The binder covered one face of a helix and reached onto the neighbouring strands of its target, a heavy metal-binding domain-containing protein from Anaerofustis. This surface mixed charged and small polar side chains with an exposed aromatic ring.

Target sequence: MKNDIMLTTTETIPGKELEILGMVRGEGIQTNSFSKARADATKNMVKVAQNKQADAIISIRYASSPRIKEKAEILAYGTAVKFK

Starting antibody Fv: VH: QVQLQQSGAEVMKPGASVKISCKGTGYIFTDAEIEWVKQRPGHGLERIGEIQPENGKTNYNEKFRGKATFTADKSSKTAYMQLSSLTSEDSAVYYCARPGPLPPGMAYWGQGTSVTVSS VL: DVLMTQTPLSLPVSLGDQASISCRSSQSLLDSNDDTWLEWYLQKPGQSPKLLIYKVSDRFSGVPDRFSGSGSGTDFTLKISRVEAEDLGVYYCFQNSLSPSTFGGGTKLEIK

This is the structural model for those sequences.
Amino acid sequence: MKNDIMLTTTETIPGKELEILGMVRGEGIQTNSFSKARADATKNMVKVAQNKQADAIISIRYASSPRIKEKAEILAYGTAVKFK
Amino acid sequence: QVQLQQSGAEVMKPGASVKISCKGTGYIFTDAEIEWVKQRPGHGLERIGEIQPENGKTNYNEKFRGKATFTADKSSKTAYMQLSSLTSEDSAVYYCARPGPLPPGMAYWGQGTSVTVSS
Amino acid sequence: DVLMTQTPLSLPVSLGDQASISCRSSQSLLDSNDDTWLEWYLQKPGQSPKLLIYKVSDRFSGVPDRFSGSGSGTDFTLKISRVEAEDLGVYYCFQNSLSPSTFGGGTKLEIK
């Protein structure tokens, strides 16, 4: 069994009616690559959406946190949804 | 199409500083980091570090801390690397690169900038 | 720093041969999210490096399927099933799993 979660930055998905399940977030901590931290944040956000049994995450955005002790946090966030 | 255009070759004296530019076109400049890589003749590649143009945050390999300084100018879509207190060890070709979409990897590279430090 | 050791340093081939390049890391590259950030790059003479493979085995866009990557932990291999003239140059492995990210020393693929 595979829970493939569709990811999009858009608020809608053509041909789908959406039930809102709630906000989801994931964090990645950069140690040697900002792009790696972004990938980790995305993966962790998907895990939260999978626990909500989501079909997709819409309205995905990324933010960088202030750097502390030579570490930086990349945040991914979006809205978990289920197809009706 | 993504392109990274670097400034031209530099011939410098020991003790000077040099600033290399890398202009990004064909994408939203603030959407990707700019990474810097050093290649000395007959040697391999060394990653120096990276900068996020959106906010100016940087990540340096400790070996190059104090030697290299990264900046970026969003309005000109240009990243810069300054090398300070030049020695013959700094003679190299320097590349800028950026990651691909998702997932990461240095997918797009500038053409390289040769820096020669001669005494 | 994670040491990336490539063998051989020079690999003479005839066109059409199979080629195999080894990359060994001084530490496991498996991260806490079960990802391995191991990449392969080719630098042709007079050119900038080009990304071939990321995450051990995934081919970058436009890379021919004669290139394949494999391995896990500390041992990684790049294979070229049928070497063509455009494949000649220096191959570098690169790890982005541990800080600082590091390149291997390179393997020169050249004509016998």

All structures and changes in binding described here came from computation, not from experiment. Binder residues carry the prefix VH or VL, and residues without a prefix belong to the target. Numbering runs sequentially along each chain and follows no antibody scheme.

In the starting design, VH E33, VH E50, VH Q52 and VH K57 surrounded the ring of F34, and VH E33 also formed a salt bridge with R38. Along the same helix, VL W37 lay against K36 and A39, while VL D35 paired with K43 but sat near the like charge of D40.

## Candidate 1: VH L102F

The mutation VH L102F, in CDR-H3, raised predicted affinity over the starting design. The leucine had only grazed Y62, whereas the phenylalanine rested against L7, T8, T9 and I60. Its larger, flat ring probably reached nonpolar surface that leucine could not cover.

Contacts also appeared elsewhere, including a salt bridge from VH D31 to R61 and a hydrogen bond from VH E54 to the S64 backbone. This candidate became the current lead.

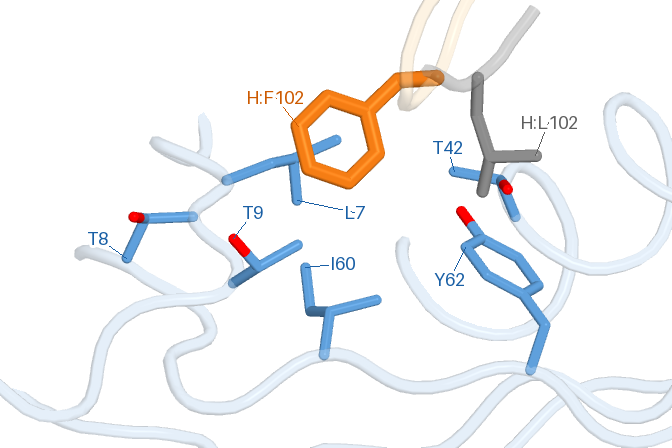
VH L102F near target L7, T8, T9, I60 and Y62, with the old binder overlaid on the new pose, the old side chain gray, the new one orange and target residues blue. Each close-up shows one of several predicted models, with close polar atoms joined by dashes; the text counts only contacts that most of the models share.

## Candidate 2: VH A32M + VH E33N

With VH A32M + VH E33N, both in CDR-H1, predicted binding was stronger than for the current lead. The methionine lay against R38, which the alanine had scarcely reached. The asparagine kept the contact with F34, gave up those with S35, and replaced the salt bridge to R38 with a hydrogen bond.

Nearby, VH I28 and VH D31 settled against R61, and VH D31 hydrogen-bonded to the Y62 backbone. A closer fit of the whole loop may have outweighed the lost charge pair, although the gain could not be assigned to either mutation alone. Both were carried forward.

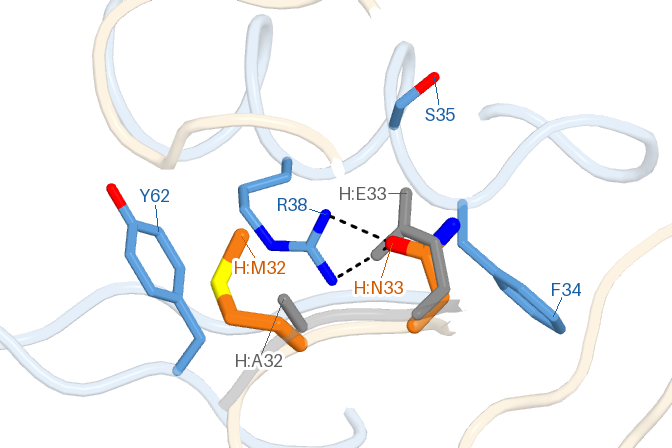
VH A32M + VH E33N with target F34, S35, R38 and Y62.

## Candidate 3: VH K57Q

VH K57Q, in CDR-H2, gave a better predicted binder. The glutamine stayed against F34, as the lysine had, and also met R67, which gained hydrogen bonds with VH N59 and the backbone of VH T58. Removing a positive charge plausibly made it easier for this arginine to approach. The mutation joined the current lead.

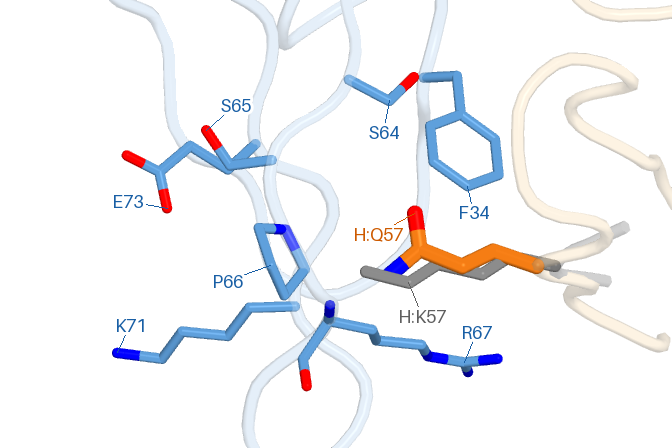
VH K57Q among target residues including F34, S64, R67 and K71.

## Candidate 4: VH N33W

Predicted affinity fell sharply with VH N33W. The tryptophan pressed against F34, S35 and R38 but lacked the asparagine's hydrogen bond to R38. That arginine gained backbone partners in VH G100 and VH P101 while losing the backbone of VH D31, and both VH I28 and VH D31 lost their packing against R61.

The bulky indole seemed to make its own contacts at the expense of the rest of CDR-H1. The current lead kept its asparagine.

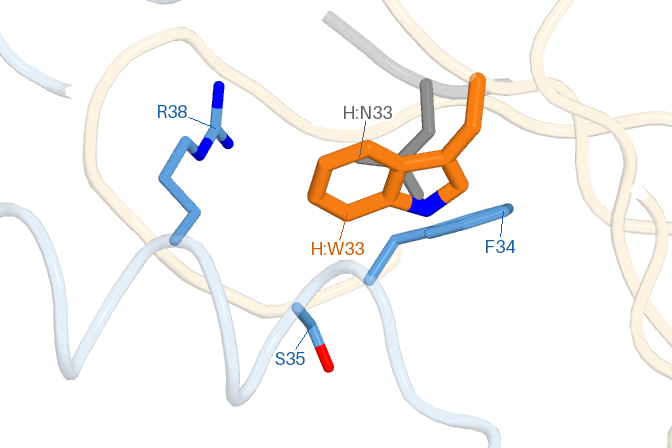
VH N33W beside target F34, S35 and R38.

## Candidate 5: VH P101T

In CDR-H3, VH P101T improved predicted binding. The proline had rested on Y62, while the threonine only brushed T9, R38 and Y62. Its neighbours did more, however: VH F102 now lay against Y62 and VH P104 against A39. In CDR-H2, the contacts with R67 disappeared and VH Q57 formed a hydrogen bond to the K71 backbone.

Proline restricts backbone geometry, so replacing it may have let CDR-H3 seat its other residues better. This candidate became the current lead.

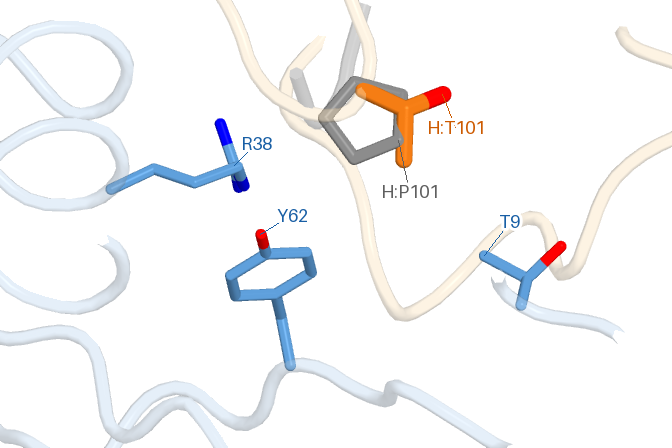
VH P101T with target T9, R38 and Y62.

## Candidate 6: VH D31E

Predicted binding was essentially unchanged by VH D31E. The glutamate preserved the packing and salt bridge with R61, the hydrogen bond to the Y62 backbone and the bond from its own backbone to R38. Only the packing against Y62 was lost. The site apparently tolerated an acid one carbon longer without profiting from it, and the mutation was not kept.

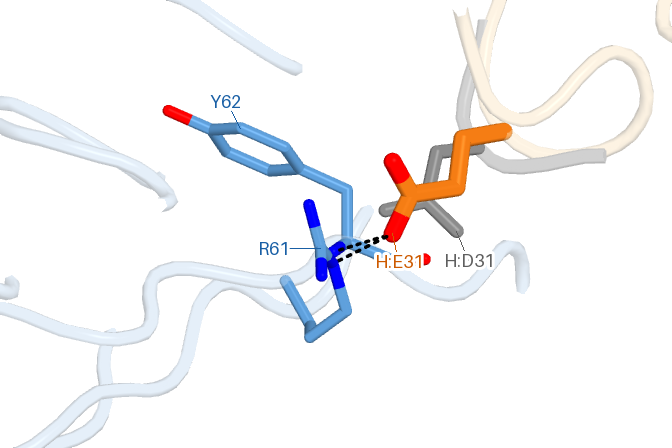
VH D31E next to target R61 and Y62.

## Candidate 7: VL N96S

VL N96S, in CDR-L3, made a poorer predicted binder. The asparagine had hydrogen-bonded to S33 and lain against K36. The serine retained only the bond from its backbone to K36, which needs no particular side chain. Although also polar, serine was probably too short to make the other contacts. The current lead stayed as it was.

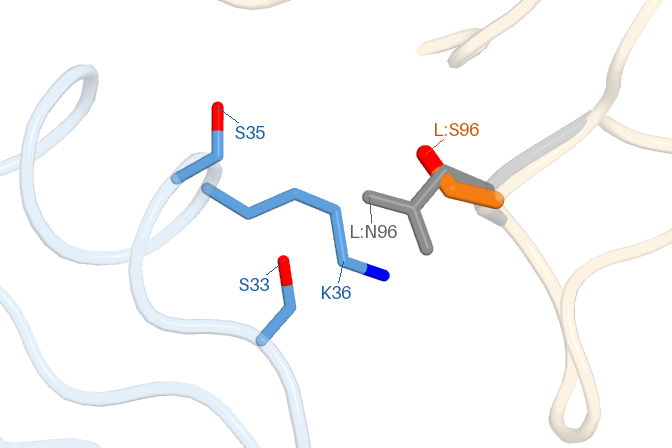
VL N96S with target S33, S35 and K36.

## Candidate 8: VL S99G

VL S99G left predicted affinity about where it was. This CDR-L3 serine had only skimmed N32, and the glycine made no lasting contact with the target. A side chain so marginal to the interface apparently had little to lose, and the serine was retained.

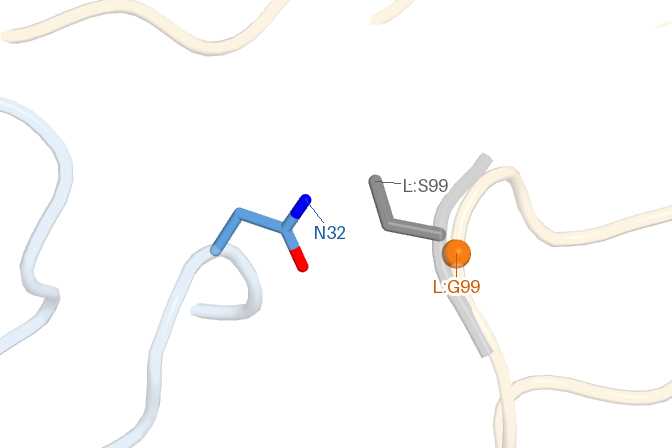
VL S99G near target N32.

## Candidate 9: VH M32L

Predicted binding was weaker with VH M32L. Like the methionine, the leucine lay against R38, but neighbouring VH D31 lost its packing against R61 and Y62 and its hydrogen bond to the Y62 backbone. Methionine is unbranched and flexible, and the branched leucine may have nudged the loop out of position despite similar size and hydrophobicity. The current lead kept methionine.

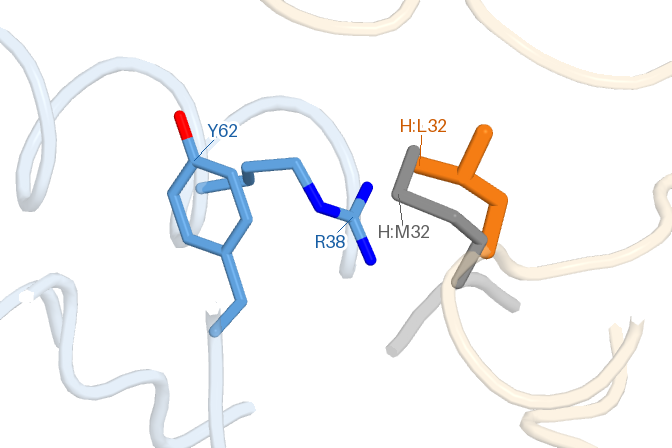
VH M32L beside target R38 and Y62.

## Candidate 10: VH Q52E + VL N96D

Together, VH Q52E + VL N96D reduced predicted binding. Each turned an amide into an acid of similar shape and kept the existing contacts: F34 and S64 for VH E52, and S33 and K36 for VL D96. VH E52 even added a salt bridge to R38. Elsewhere, VH M32 reached Y62, VH P99 left S35, and VL K55 came near the like charge of K43.

These contacts did not clearly explain the result. Stripping water from a charged group can cost more than a salt bridge returns, which may have happened here. Neither mutation was adopted.

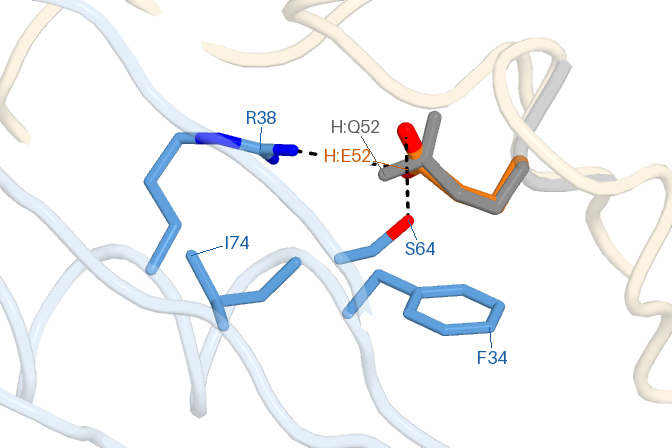
VH Q52E with target F34, R38, S64 and I74.

## Candidate 11: VH Q57H

With VH Q57H, predicted affinity fell. The histidine still touched F34 but did not reproduce the glutamine's hydrogen bond to the K71 backbone. Lysine, glutamine and histidine had all contacted F34, so the advantage of glutamine probably lay in a neutral, flexible amide able to reach additional partners. It remained in the current lead.

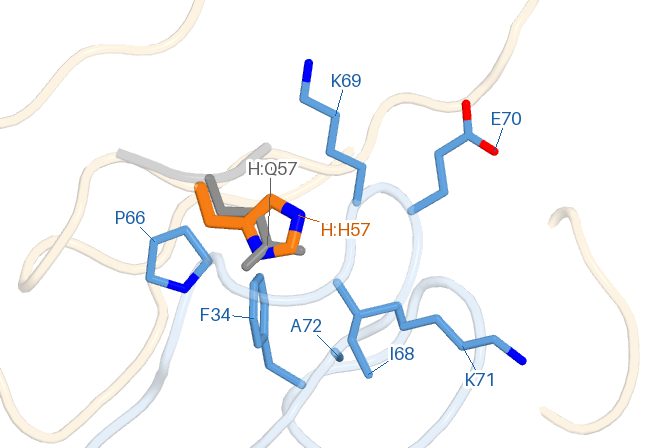
VH Q57H among target residues including F34, P66, K69 and K71.

## Candidate 12: VH D31S

The candidate carrying VH D31S was a poorer predicted binder. The serine kept the bond from its backbone to R38 but lost all the aspartate's contacts with R61 and Y62, and VH E54 came away from A63. A new hydrogen bond from VH N59 to the N32 backbone evidently did not compensate. Since glutamate had been tolerated, serine seemed to lack the necessary reach, charge or both, and it was set aside.

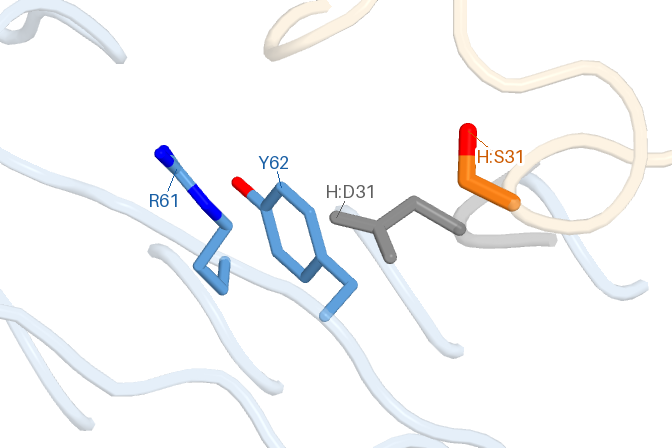
VH D31S next to target R61 and Y62.

## Candidate 13: VL D35T

VL D35T, in CDR-L1, weakened predicted binding. It removed a negative charge from beside D40, but the threonine found no stable contact of its own. Although VL S99 gained a hydrogen bond to N32, VH D31 lost its packing against R61 and Y62 and its bond to the Y62 backbone.

Any relief of repulsion may have been outweighed by a shift in how the whole Fv sat. The current lead was left unaltered.

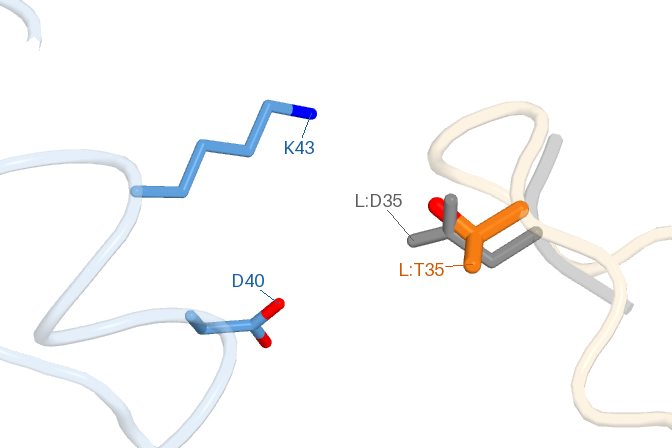
VL D35T with target D40 and K43.

## Candidate 14: VH D31E + VL N96D

Combining VH D31E + VL N96D left predicted binding about the same. VL D96 kept the asparagine's contacts with S33 and K36. VH E31 kept its hydrogen bonds and its packing against R61, but lacked the salt bridge and the packing against Y62, while VH P99 left S35.

Because VH D31E alone had also been neutral, VL N96D appeared to be tolerated. That pointed to VH Q52E as the likelier liability in candidate 10, though it was never tried alone. The pair was not carried forward.

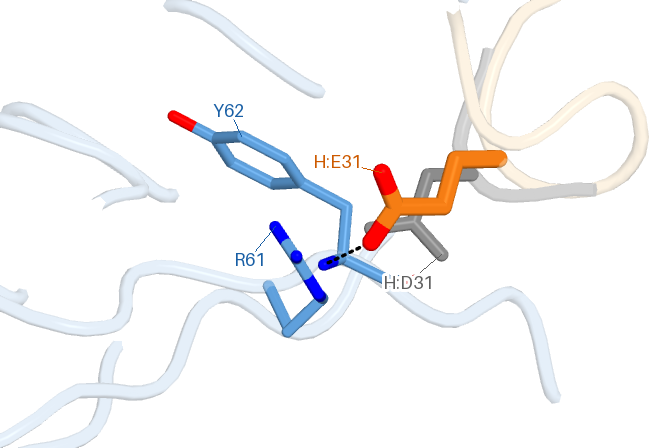
VH D31E beside target R61 and Y62.

## Candidate 15: VH I28L

Predicted affinity dropped with VH I28L. The isoleucine had lain against R61, which the leucine hardly reached. VH D31 again lost its packing against R61 and Y62 and its bond to the Y62 backbone, and VL K55 approached the positive K43. The two side chains differ only in branching, so shape probably mattered for holding CDR-H1 in place. The mutation was not kept.

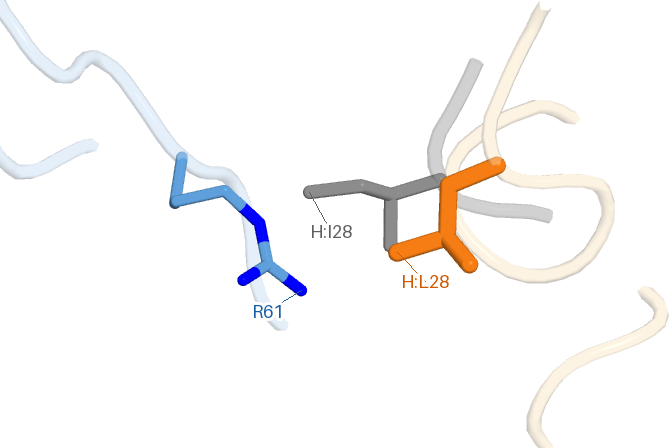
VH I28L near target R61.

## The final design

The best design was candidate 5, which carried VH A32M + VH E33N + VH K57Q + VH P101T + VH L102F. It was a far better predicted binder than the starting design, and its interface was modelled with confidence.

Final sequence: VH: QVQLQQSGAEVMKPGASVKISCKGTGYIFTDMNIEWVKQRPGHGLERIGEIQPENGQTNYNEKFRGKATFTADKSSKTAYMQLSSLTSEDSAVYYCARPGTFPPGMAYWGQGTSVTVSS VL: DVLMTQTPLSLPVSLGDQASISCRSSQSLLDSNDDTWLEWYLQKPGQSPKLLIYKVSDRFSGVPDRFSGSGSGTDFTLKISRVEAEDLGVYYCFQNSLSPSTFGGGTKLEIK

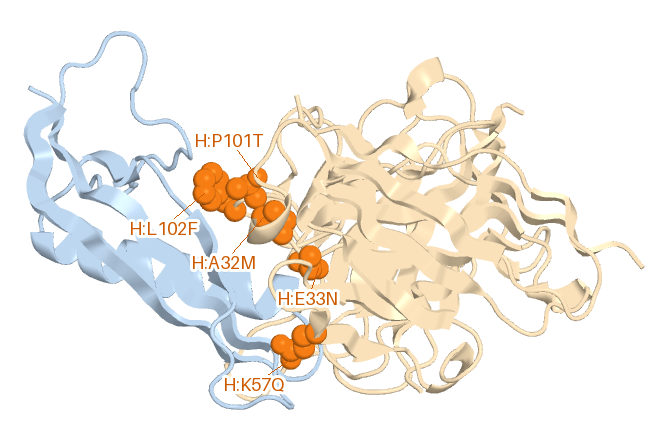
The final complex, with the target pale blue, the binder pale orange and side chains that differ from the start shown as orange spheres.

## What the target wanted from a binder

The predictions favored an aromatic ring at VH 102 to cover L7, T8, I60 and Y62, with threonine rather than proline before it. Around F34, they favored the neutral amides VH N33, VH Q57 and probably VH Q52, alongside VH E50. On the helix, VL W37 covered K36 and A39, while VL 96 needed the reach of asparagine or aspartate to meet S33 and K36.

CDR-H1 held R38, R61 and Y62, and did best with isoleucine at VH 28, an acid at VH 31 and methionine at VH 32. Loosening its hold on R61 repeatedly accompanied weaker predicted binding. The changes to avoid were tryptophan at VH 33, leucine at VH 28 or VH 32, serine at VH 31 or VL 96, histidine at VH 57 and threonine at VL 35. Overall, the predictions favored well-seated loops over an extra salt bridge or the removal of one like-charge pair.